# A nanobody interface with a helix-turn-helix protein

The target is a helix-turn-helix domain-containing protein.

Target sequence: MSTSTPASLPRPREAGDATRLLLTVEQAARRLSVGRTTMFKLIKSGDVDSVRIGHARRVPAEALTAYINRLARNAA

Starting nanobody, numbered sequentially along the chain: EVQLLESGGGEVQPGGSLRLSCAASGFTLSSYSMHWYRQAPGKQREWVSTINSDGDTFYASSVKGRFTISRDNAKNTLYLQMSSLRAEDTAVYYCAKLEWDPAEEKLKVYWGQGTLVTVKP

Modelled complex:
């Protein structure tokens, strides 16, 4: 993967790859039923991993899955 | 108190359909994002679908086009209509309510007991 592509490019390839779904902070917050400020708190604390793409912060979908599974194991 | 009661699971042939229900009590379902998760034997519990309070719907790529989340606000009930079922859809399905607890600074997850879906040849 030598370069990132701009958001406007068509999506030509996906045969069998494990393409990383990246969510905006707002999308991630909705999946956790929290507000934007709380989502940033979870990111800052390390409870939910994130990455930066240019000026934007993104949350990998698998980071939310991992967080939810930690909560499921701790719910007793 | 929050309670979530799933039903509608069972055995089905590949290509078949099932509708799961989740009766909610103790809160107004339409005021929150509601979720379906599933857990196949030996795997982590994975996200399947979400309907938010505005009615927007979201799906995992593995089920998009085959599953439909919906709700009936008068019955305070969440649904998952599953179609074109495949063996890999075999799992216990859970509905979930997630709520931030600001006093504890924790995300609280309420799970139902789950309903088993088995897709058999």
């Amino acid at each position: 993967m030598s370069t990132s592509t701009p958001a406007s490019l068509p999506r030509p390839r996906e045969a069998g790859d494990a393409t990383r779904l990246l969510l905006t902070v707002e999308q991630a917050a909705r999946r956790l039923s929290v507000g934007r400020t709380t989502m940033f708190k979870l990111i800052k604390s390390g409870d939910v991993d994130s990455v930066r793409i240019g000026h934007a912060r993104r949350v990998p979908a698998e980071a939310l899955t991992a967080y939810i599974n930690r909560l499921a194991r701790n719910a007793a | 108190e929050v309670q979530l009661l799933e039903s509608g699971g069972g055995e089905v042939q590949p290509g078949g359909s099932l509708r799961l229900s989740c009766a909610a009590s103790g809160f107004t379902l339409s005021s929150y994002s509601m979720h379906w998760y599933r857990q196949a034997p030996g795997k982590q519990r994975e996200w399947v679908s979400t309907i938010n309070s505005d009615g927007d719907t979201f799906y995992a790529s593995s089920v998009k086009g085959r599953f439909t989340i919906s709700r009936d606000n008068a019955k305070n009930t969440l649904y998952l209509q599953m179609s074109s079922l495949r063996a890999e859809d075999t799992a216990v399905y859970y509905c979930a309510k997630l709520e931030w607890d600001p006093a504890e600074e924790k995300l609280k997850v309420y799970w139902g007991q789950g309903t088993l879906v088995t897709v058999k040849p």

All structures and binding effects described here are computed, and none has been checked by experiment.

## CDR3 and the framework face

The first mutant swaps the binder's leucine 107, in CDR3, to glycine, and predicted affinity is lower than for the starting design. Leu107 lies against the target's Leu32, Tyr67 and Leu71, a hydrophobic patch formed by helical residues. Glycine has no side chain to cover that patch and also loosens the backbone, which may be why the mutant has no reliable docking arrangement. The starting design remains the incumbent, the best so far and the parent of each new mutant.

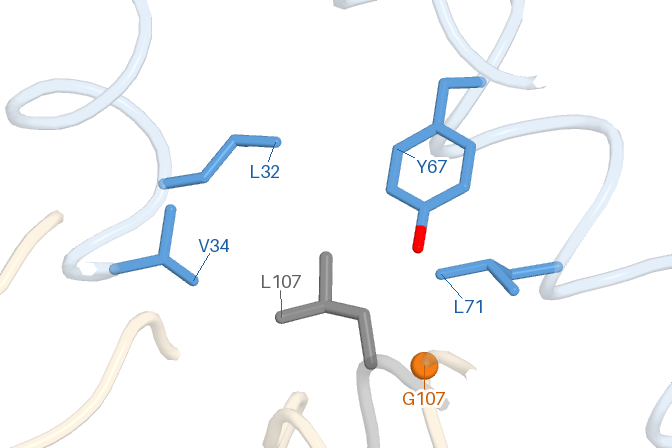
Binder leucine 107 to glycine near target Leu32, Tyr67 and Leu71, with the old side chain in gray, the new residue in orange and the target in blue. Each close-up shows one of several predicted models, with close polar atoms joined by dashes; the text follows the consensus of the predictions, so the two can differ.

Three CDR3 swaps together, leucine 98 to asparagine, tryptophan 100 to leucine and leucine 107 to tyrosine, give a much lower predicted affinity. In the incumbent, Leu98 meets the target's Leu32 and Ile68, while Trp100 spreads over the target's Val34, Thr38 and Leu42. The mutant cannot be placed with confidence. It makes one hydrophobic side chain polar, shrinks another and enlarges a third, and any of these could be responsible.

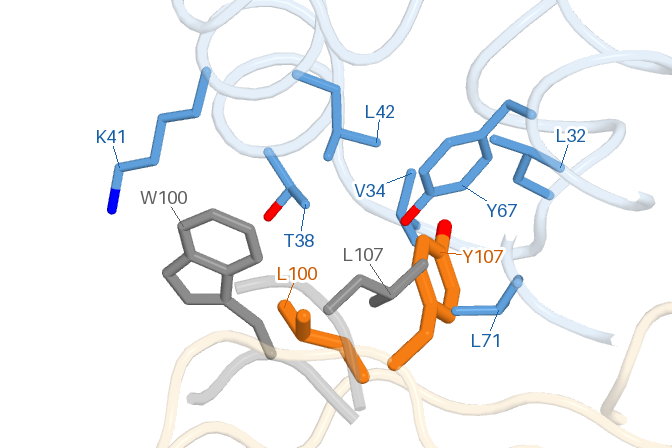
Binder leucine 107 to tyrosine and tryptophan 100 to leucine, among target residues including Leu32, Val34, Leu42 and Tyr67.

With framework tryptophan 47 changed to arginine, the nanobody is expected to be a far weaker binder. The incumbent's Trp47 rests against the target's Arg31, and an aromatic ring is a good partner for arginine's long chain and flat, charged tip. The swap would bring two positive charges together instead. Repulsion is a plausible explanation, though the mutant's position on the target is uncertain.

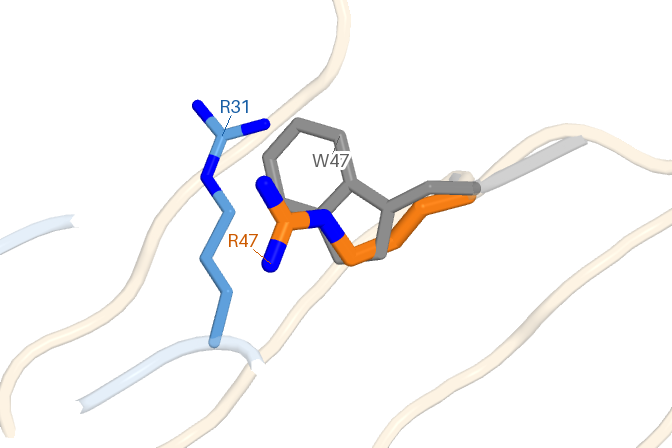
Binder tryptophan 47 to arginine beside target Arg31, with the mutant laid onto the incumbent's pose.

Combining tryptophan 47 to glutamine, leucine 98 to glutamate and leucine 107 to tyrosine also leaves predicted affinity far lower. The binder gives up the ring beside the target's Arg31, puts a charge where it met the target's Leu32 and Ile68, and adds bulk at position 107. No dependable complex emerges, and the three effects cannot be separated.

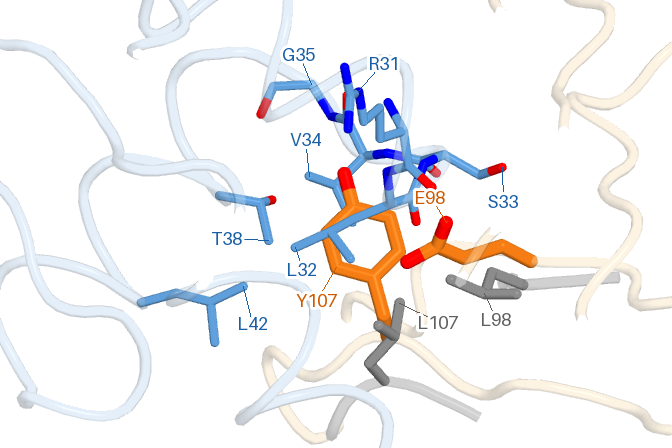
Binder leucine 107 to tyrosine and leucine 98 to glutamate, laid onto the incumbent's pose near target Leu32, Ser33 and Val34.

## The CDR2 and CDR3 loops

Swapping aspartate 56 to glutamate in CDR2 leaves predicted affinity about the same. The binder's Asp56 has no consistent partner, whereas the longer Glu56 reaches the target's Arg30 and forms a salt bridge. The attraction may be offset by the cost of stripping water from the charges and ordering two flexible side chains. The swap is not kept.

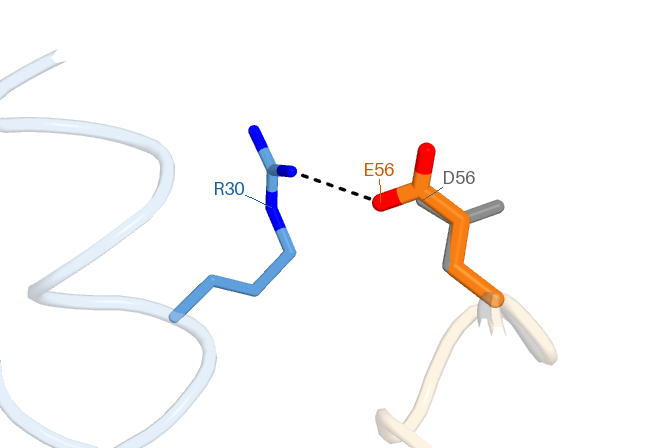
Binder aspartate 56 to glutamate beside target Arg30, with the old binder laid onto the new pose.

Changing leucine 107 to lysine is expected to make a much weaker binder. Lysine has a hydrocarbon stem, but its charged tip is a poor match for the target's Leu32, Tyr67 and Leu71, and the mutant finds no convincing placement. The loss is larger than with glycine, which suggests that bringing a charge to this patch costs more than leaving it uncovered.

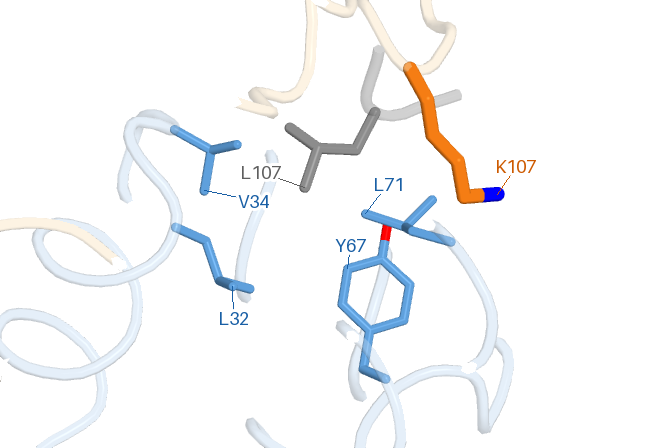
Binder leucine 107 to lysine with target Leu32, Val34, Tyr67 and Leu71.

The next mutant carries asparagine 52 to leucine in CDR2, with alanine 103 to glutamate and lysine 106 to arginine in CDR3, and its predicted affinity is lower. The binder's Asn52 only grazes the target's Arg30, and Leu52 brushes the target's Arg30 and Arg31 just as lightly. Positions 103 and 106 make no lasting contact before or after, so the contacts do not explain the decline.

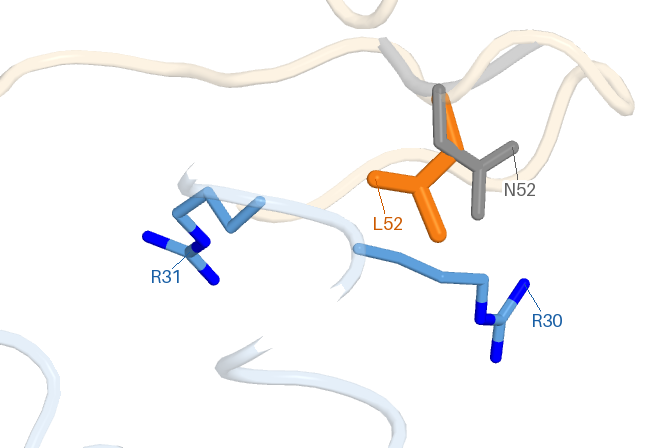
Binder asparagine 52 to leucine near target Arg30 and Arg31, with the old binder laid onto the new pose.

Asparagine 52 to aspartate, leucine 98 to arginine and leucine 107 to methionine together yield what is expected to be a far weaker binder. There is no trustworthy structure to inspect. Arg98 is a natural suspect, since it puts a large charged group where leucine met the target's Leu32 and Ile68, but this mutant does not isolate it. The starting design is still the incumbent.

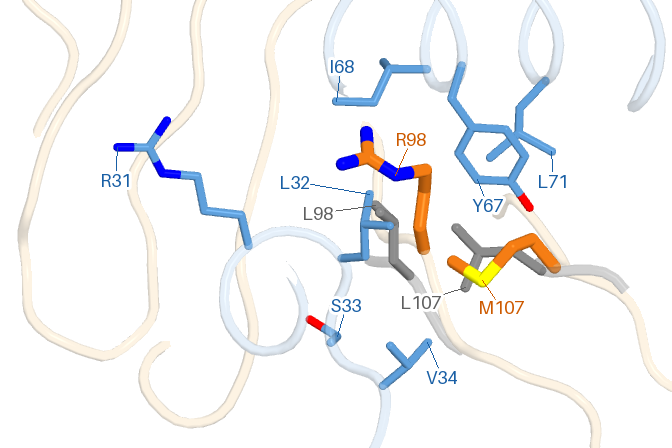
Binder leucine 107 to methionine and leucine 98 to arginine, near target Leu32, Tyr67, Ile68 and Leu71.

## Around the target's Arg30 and Lys41

With serine 31 to lysine in CDR1, asparagine 52 to aspartate in CDR2 and glutamate 105 to aspartate in CDR3, predicted affinity is higher. The binder's Asp52 now sits against the target's Arg30, where a negative charge should be welcome. Asp105 keeps the salt bridge that glutamate made to the target's Lys41, and binder position 31 has no regular partner in either form.

The nanobody also shifts. Its Ser33 gains a hydrogen bond to the backbone of target Arg31, its Gln44 gains one to target Arg73, and its Asp54 settles against target Arg30. In exchange, its His35 and Trp47 stop packing against target Arg31, and its Arg45 loses a backbone hydrogen bond to target Asn69. No single swap can take the credit, and all three pass into the new incumbent.

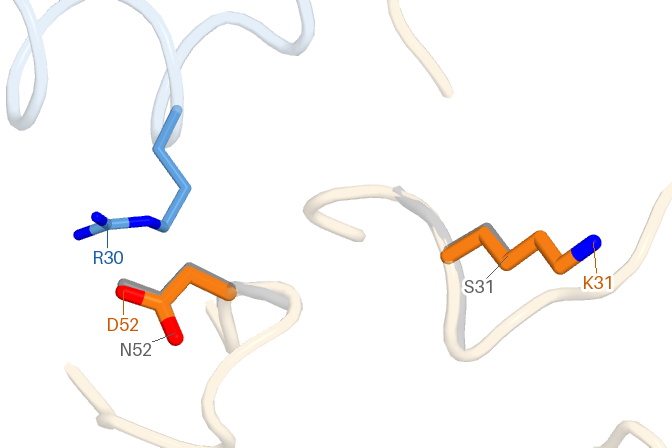
Binder asparagine 52 to aspartate and serine 31 to lysine, shown with target Arg30 and the old binder laid onto the new pose.

On this background, serine 53 to tyrosine in CDR2 lowers predicted affinity. Like the serine, Tyr53 makes only glancing contact with the target's Arg30, but the binder moves. Its His35 regains contacts with target Arg31 and its Arg45 with target Asn69. Meanwhile its Ser33 loses the bond to target Arg31, its Asp54 stops packing against target Arg30, and its Trp100 comes away from target Lys41. The ring seems to prompt an unfavorable trade while adding little itself.

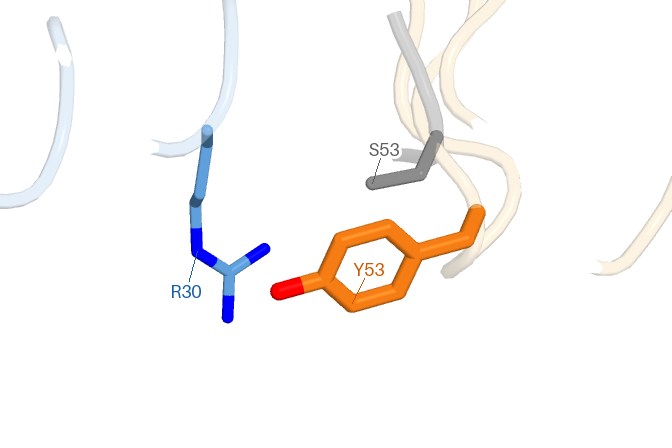
Binder serine 53 to tyrosine beside target Arg30.

## The CDR3 leucines

When leucine 107 goes to aspartate, predicted affinity is far below the incumbent's. A short, strongly hydrated carboxylate is ill suited to the target's Leu32, Tyr67 and Leu71, and no well-defined complex results. Since lysine fares similarly, the problem is probably charge of either sign on a nonpolar surface.

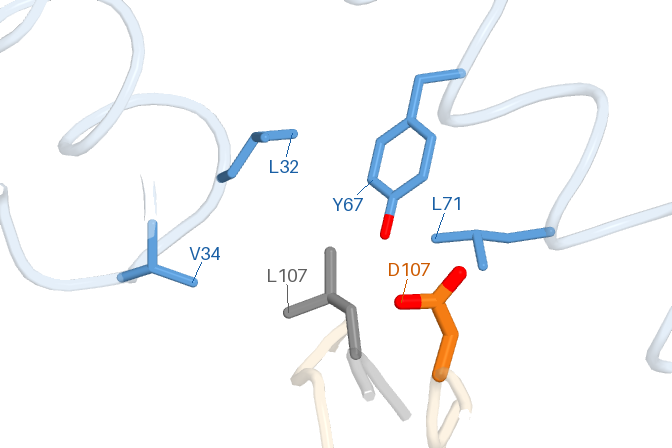
Binder leucine 107 to aspartate, laid onto the incumbent's pose near target Leu32, Tyr67 and Leu71.

The leucine 98 to aspartate mutant is likewise expected to be a much weaker binder. Its docking is uncertain, but it presumably loses the hydrophobic contact with the target's Leu32 and Ile68. This swap stands alone, so it supports the suspicion that asparagine, glutamate and arginine at position 98 hurt the earlier combinations.

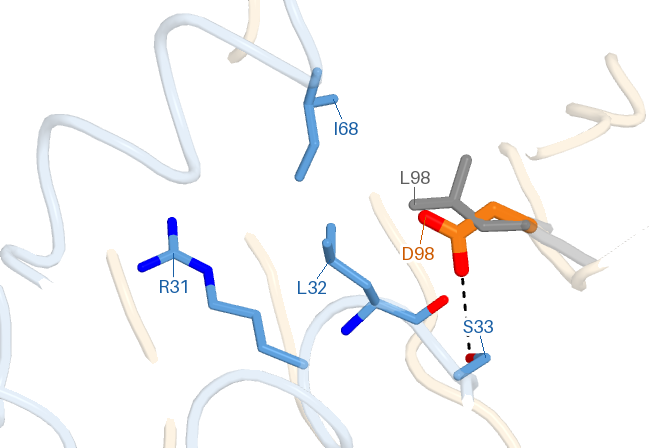
Binder leucine 98 to aspartate with target Arg31, Leu32, Ser33 and Ile68.

## CDR2 and the wider binding face

Aspartate 52 to tryptophan makes no appreciable difference to predicted affinity. Where the binder's Asp52 lay against target Arg30, the indole reaches target Arg31, Leu64 and Ile68. The binder's Asp54 and Asp56 form salt bridges to target Arg31, and its Trp47 gains packing against target Asn69. However, the binder's Ser33 loses contacts with the target's Arg30, Arg31 and Ser33. Gains and losses appear to cancel, and Asp52 stays.

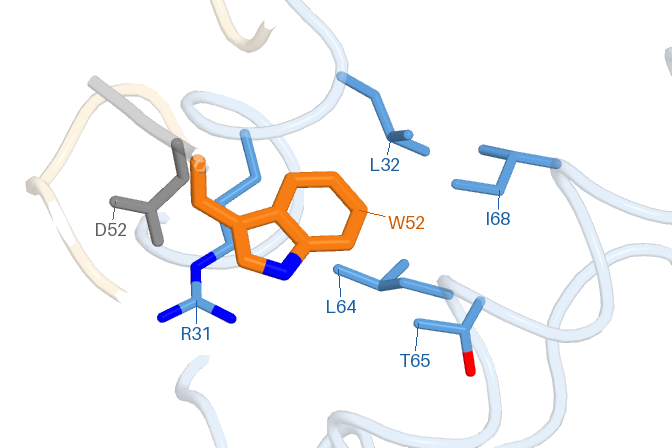
Binder aspartate 52 to tryptophan near target Arg31, Leu64 and Ile68, with the old binder laid onto the new pose.

For a mutant combining aspartate 52 to phenylalanine, aspartate 54 to threonine and valine 109 to glycine, predicted affinity is much lower. In the incumbent, both aspartates touch the target's Arg30, with Asp54 forming a salt bridge, and Val109 in CDR3 leans on the target's Leu71. The mutant's placement is unresolved. Because position 52 tolerates tryptophan, the other two swaps look more suspect, but neither is tested alone.

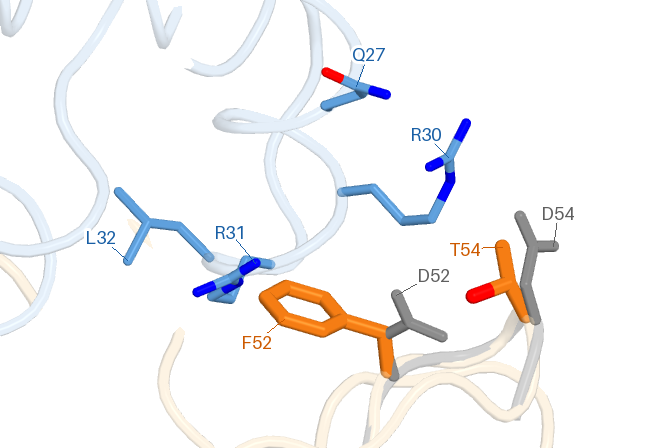
Binder aspartate 52 to phenylalanine and aspartate 54 to threonine, laid onto the incumbent's pose near target Gln27, Arg30 and Arg31.

Tryptophan 47 to histidine, serine 53 to tyrosine and aspartate 105 to tyrosine are together expected to give a far weaker binder. The incumbent's Trp47 lies against target Thr65 and makes a backbone hydrogen bond to target Asn69, while His47 holds no stable contact. The binder's Tyr105 still touches target Lys41 but cannot form the salt bridge, and its Tyr53 rests on target Arg30.

As with Tyr53 alone, the binder's His35 gains contacts while its Ser33, Asp54 and Trp100 lose some. The larger drop here suggests an added cost from position 47, position 105 or both.

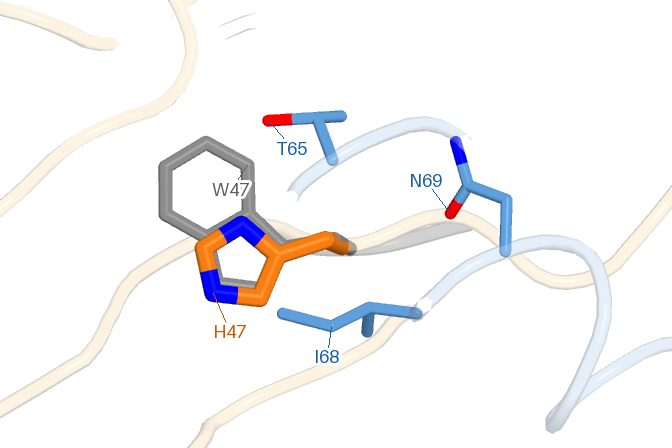
Binder tryptophan 47 to histidine with target Thr65, Ile68 and Asn69.

After swapping leucine 98 to phenylalanine, predicted affinity is essentially unchanged. Phe98 meets the same target residues, Leu32 and Ile68, and the binder repositions. Its His35 takes over from its Ser33 in bonding to the backbone of target Arg31, its Gln44 moves from target Arg73 to Asn69, and its Asp54 loses packing against target Arg30. Position 98 apparently needs hydrophobic character more than an exact shape. The incumbent keeps its leucine.

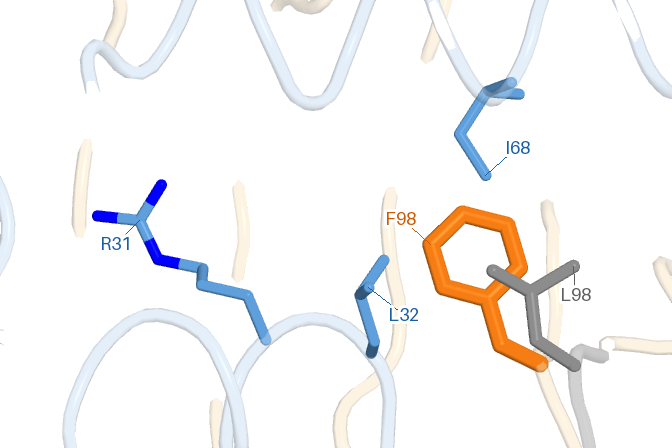
Binder leucine 98 to phenylalanine with target Arg31, Leu32 and Ile68.

Changing phenylalanine 58 to glutamate in CDR2 is expected to give a stronger binder. Phe58 lay against the target's Arg31, whereas Glu58 forms a salt bridge with the target's Arg30. As the nanobody shifts, its His35 gains a hydrogen bond to target Ser33 and its Gln44 settles on target Thr65 and Asn69, while its own Ser33 loses contacts with target Arg30 and Arg31.

Glu56 reached the same arginine in the starting background without benefit, so the gain may depend on the geometry of the pair and the accompanying shift as well as on charge. This mutant becomes the incumbent.

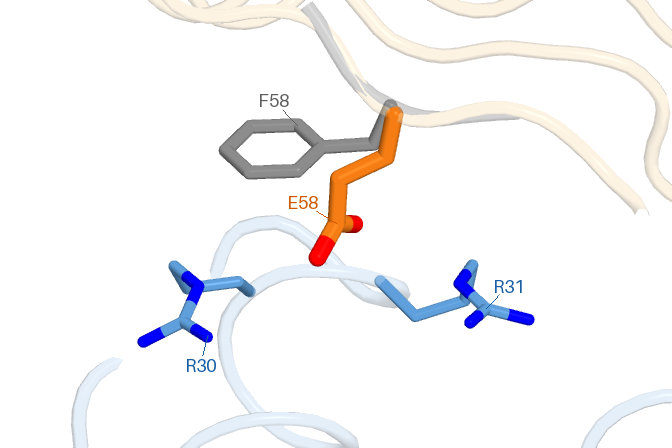
Binder phenylalanine 58 to glutamate near target Arg30 and Arg31, with the old binder laid onto the new pose.

## The whole interface

The best design overall carries serine 31 to lysine, asparagine 52 to aspartate, phenylalanine 58 to glutamate and glutamate 105 to aspartate. Its predicted affinity is much higher than that of the starting nanobody, and its interface is modeled with confidence.

Final sequence: EVQLLESGGGEVQPGGSLRLSCAASGFTLSKYSMHWYRQAPGKQREWVSTIDSDGDTEYASSVKGRFTISRDNAKNTLYLQMSSLRAEDTAVYYCAKLEWDPAEDKLKVYWGQGTLVTVKP

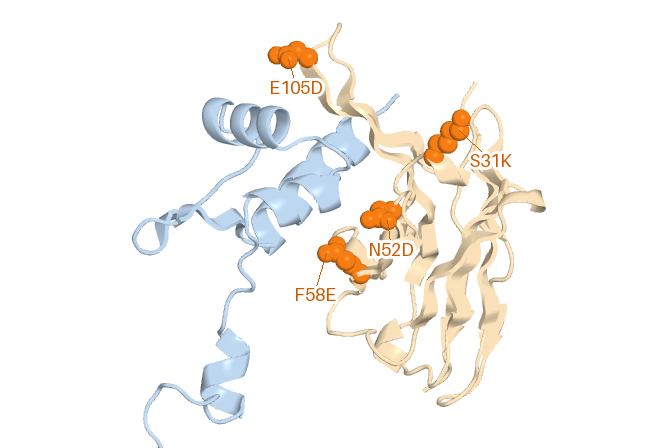
The final complex, with the target in pale blue, the binder in pale orange and the side chains that differ from the start as orange spheres.

The predictions favor a binder that covers the target's nonpolar surface with hydrophobic CDR3 side chains. Leu98 sits on target Leu32, Trp100 on target Val34, Thr38 and Leu42, Leu107 on target Leu32, Tyr67 and Leu71, and Val109 on target Leu71. The evidence is most direct at positions 107 and 98, and the latter also accepts phenylalanine. Framework aromatics extend this surface, with Trp47 against target Arg31, and Tyr37 and Trp111, neither of them varied, against target Ile68.

Around that core, the predictions favor acidic side chains facing the target's basic ones: Glu58 for target Arg30, and a carboxylate at position 105 for target Lys41. They weigh against charge at binder positions 98 and 107, glycine at 107, arginine at 47 and tyrosine at 53. An added salt bridge or a larger ring does not by itself raise predicted affinity, so each is best judged alongside the contacts it displaces.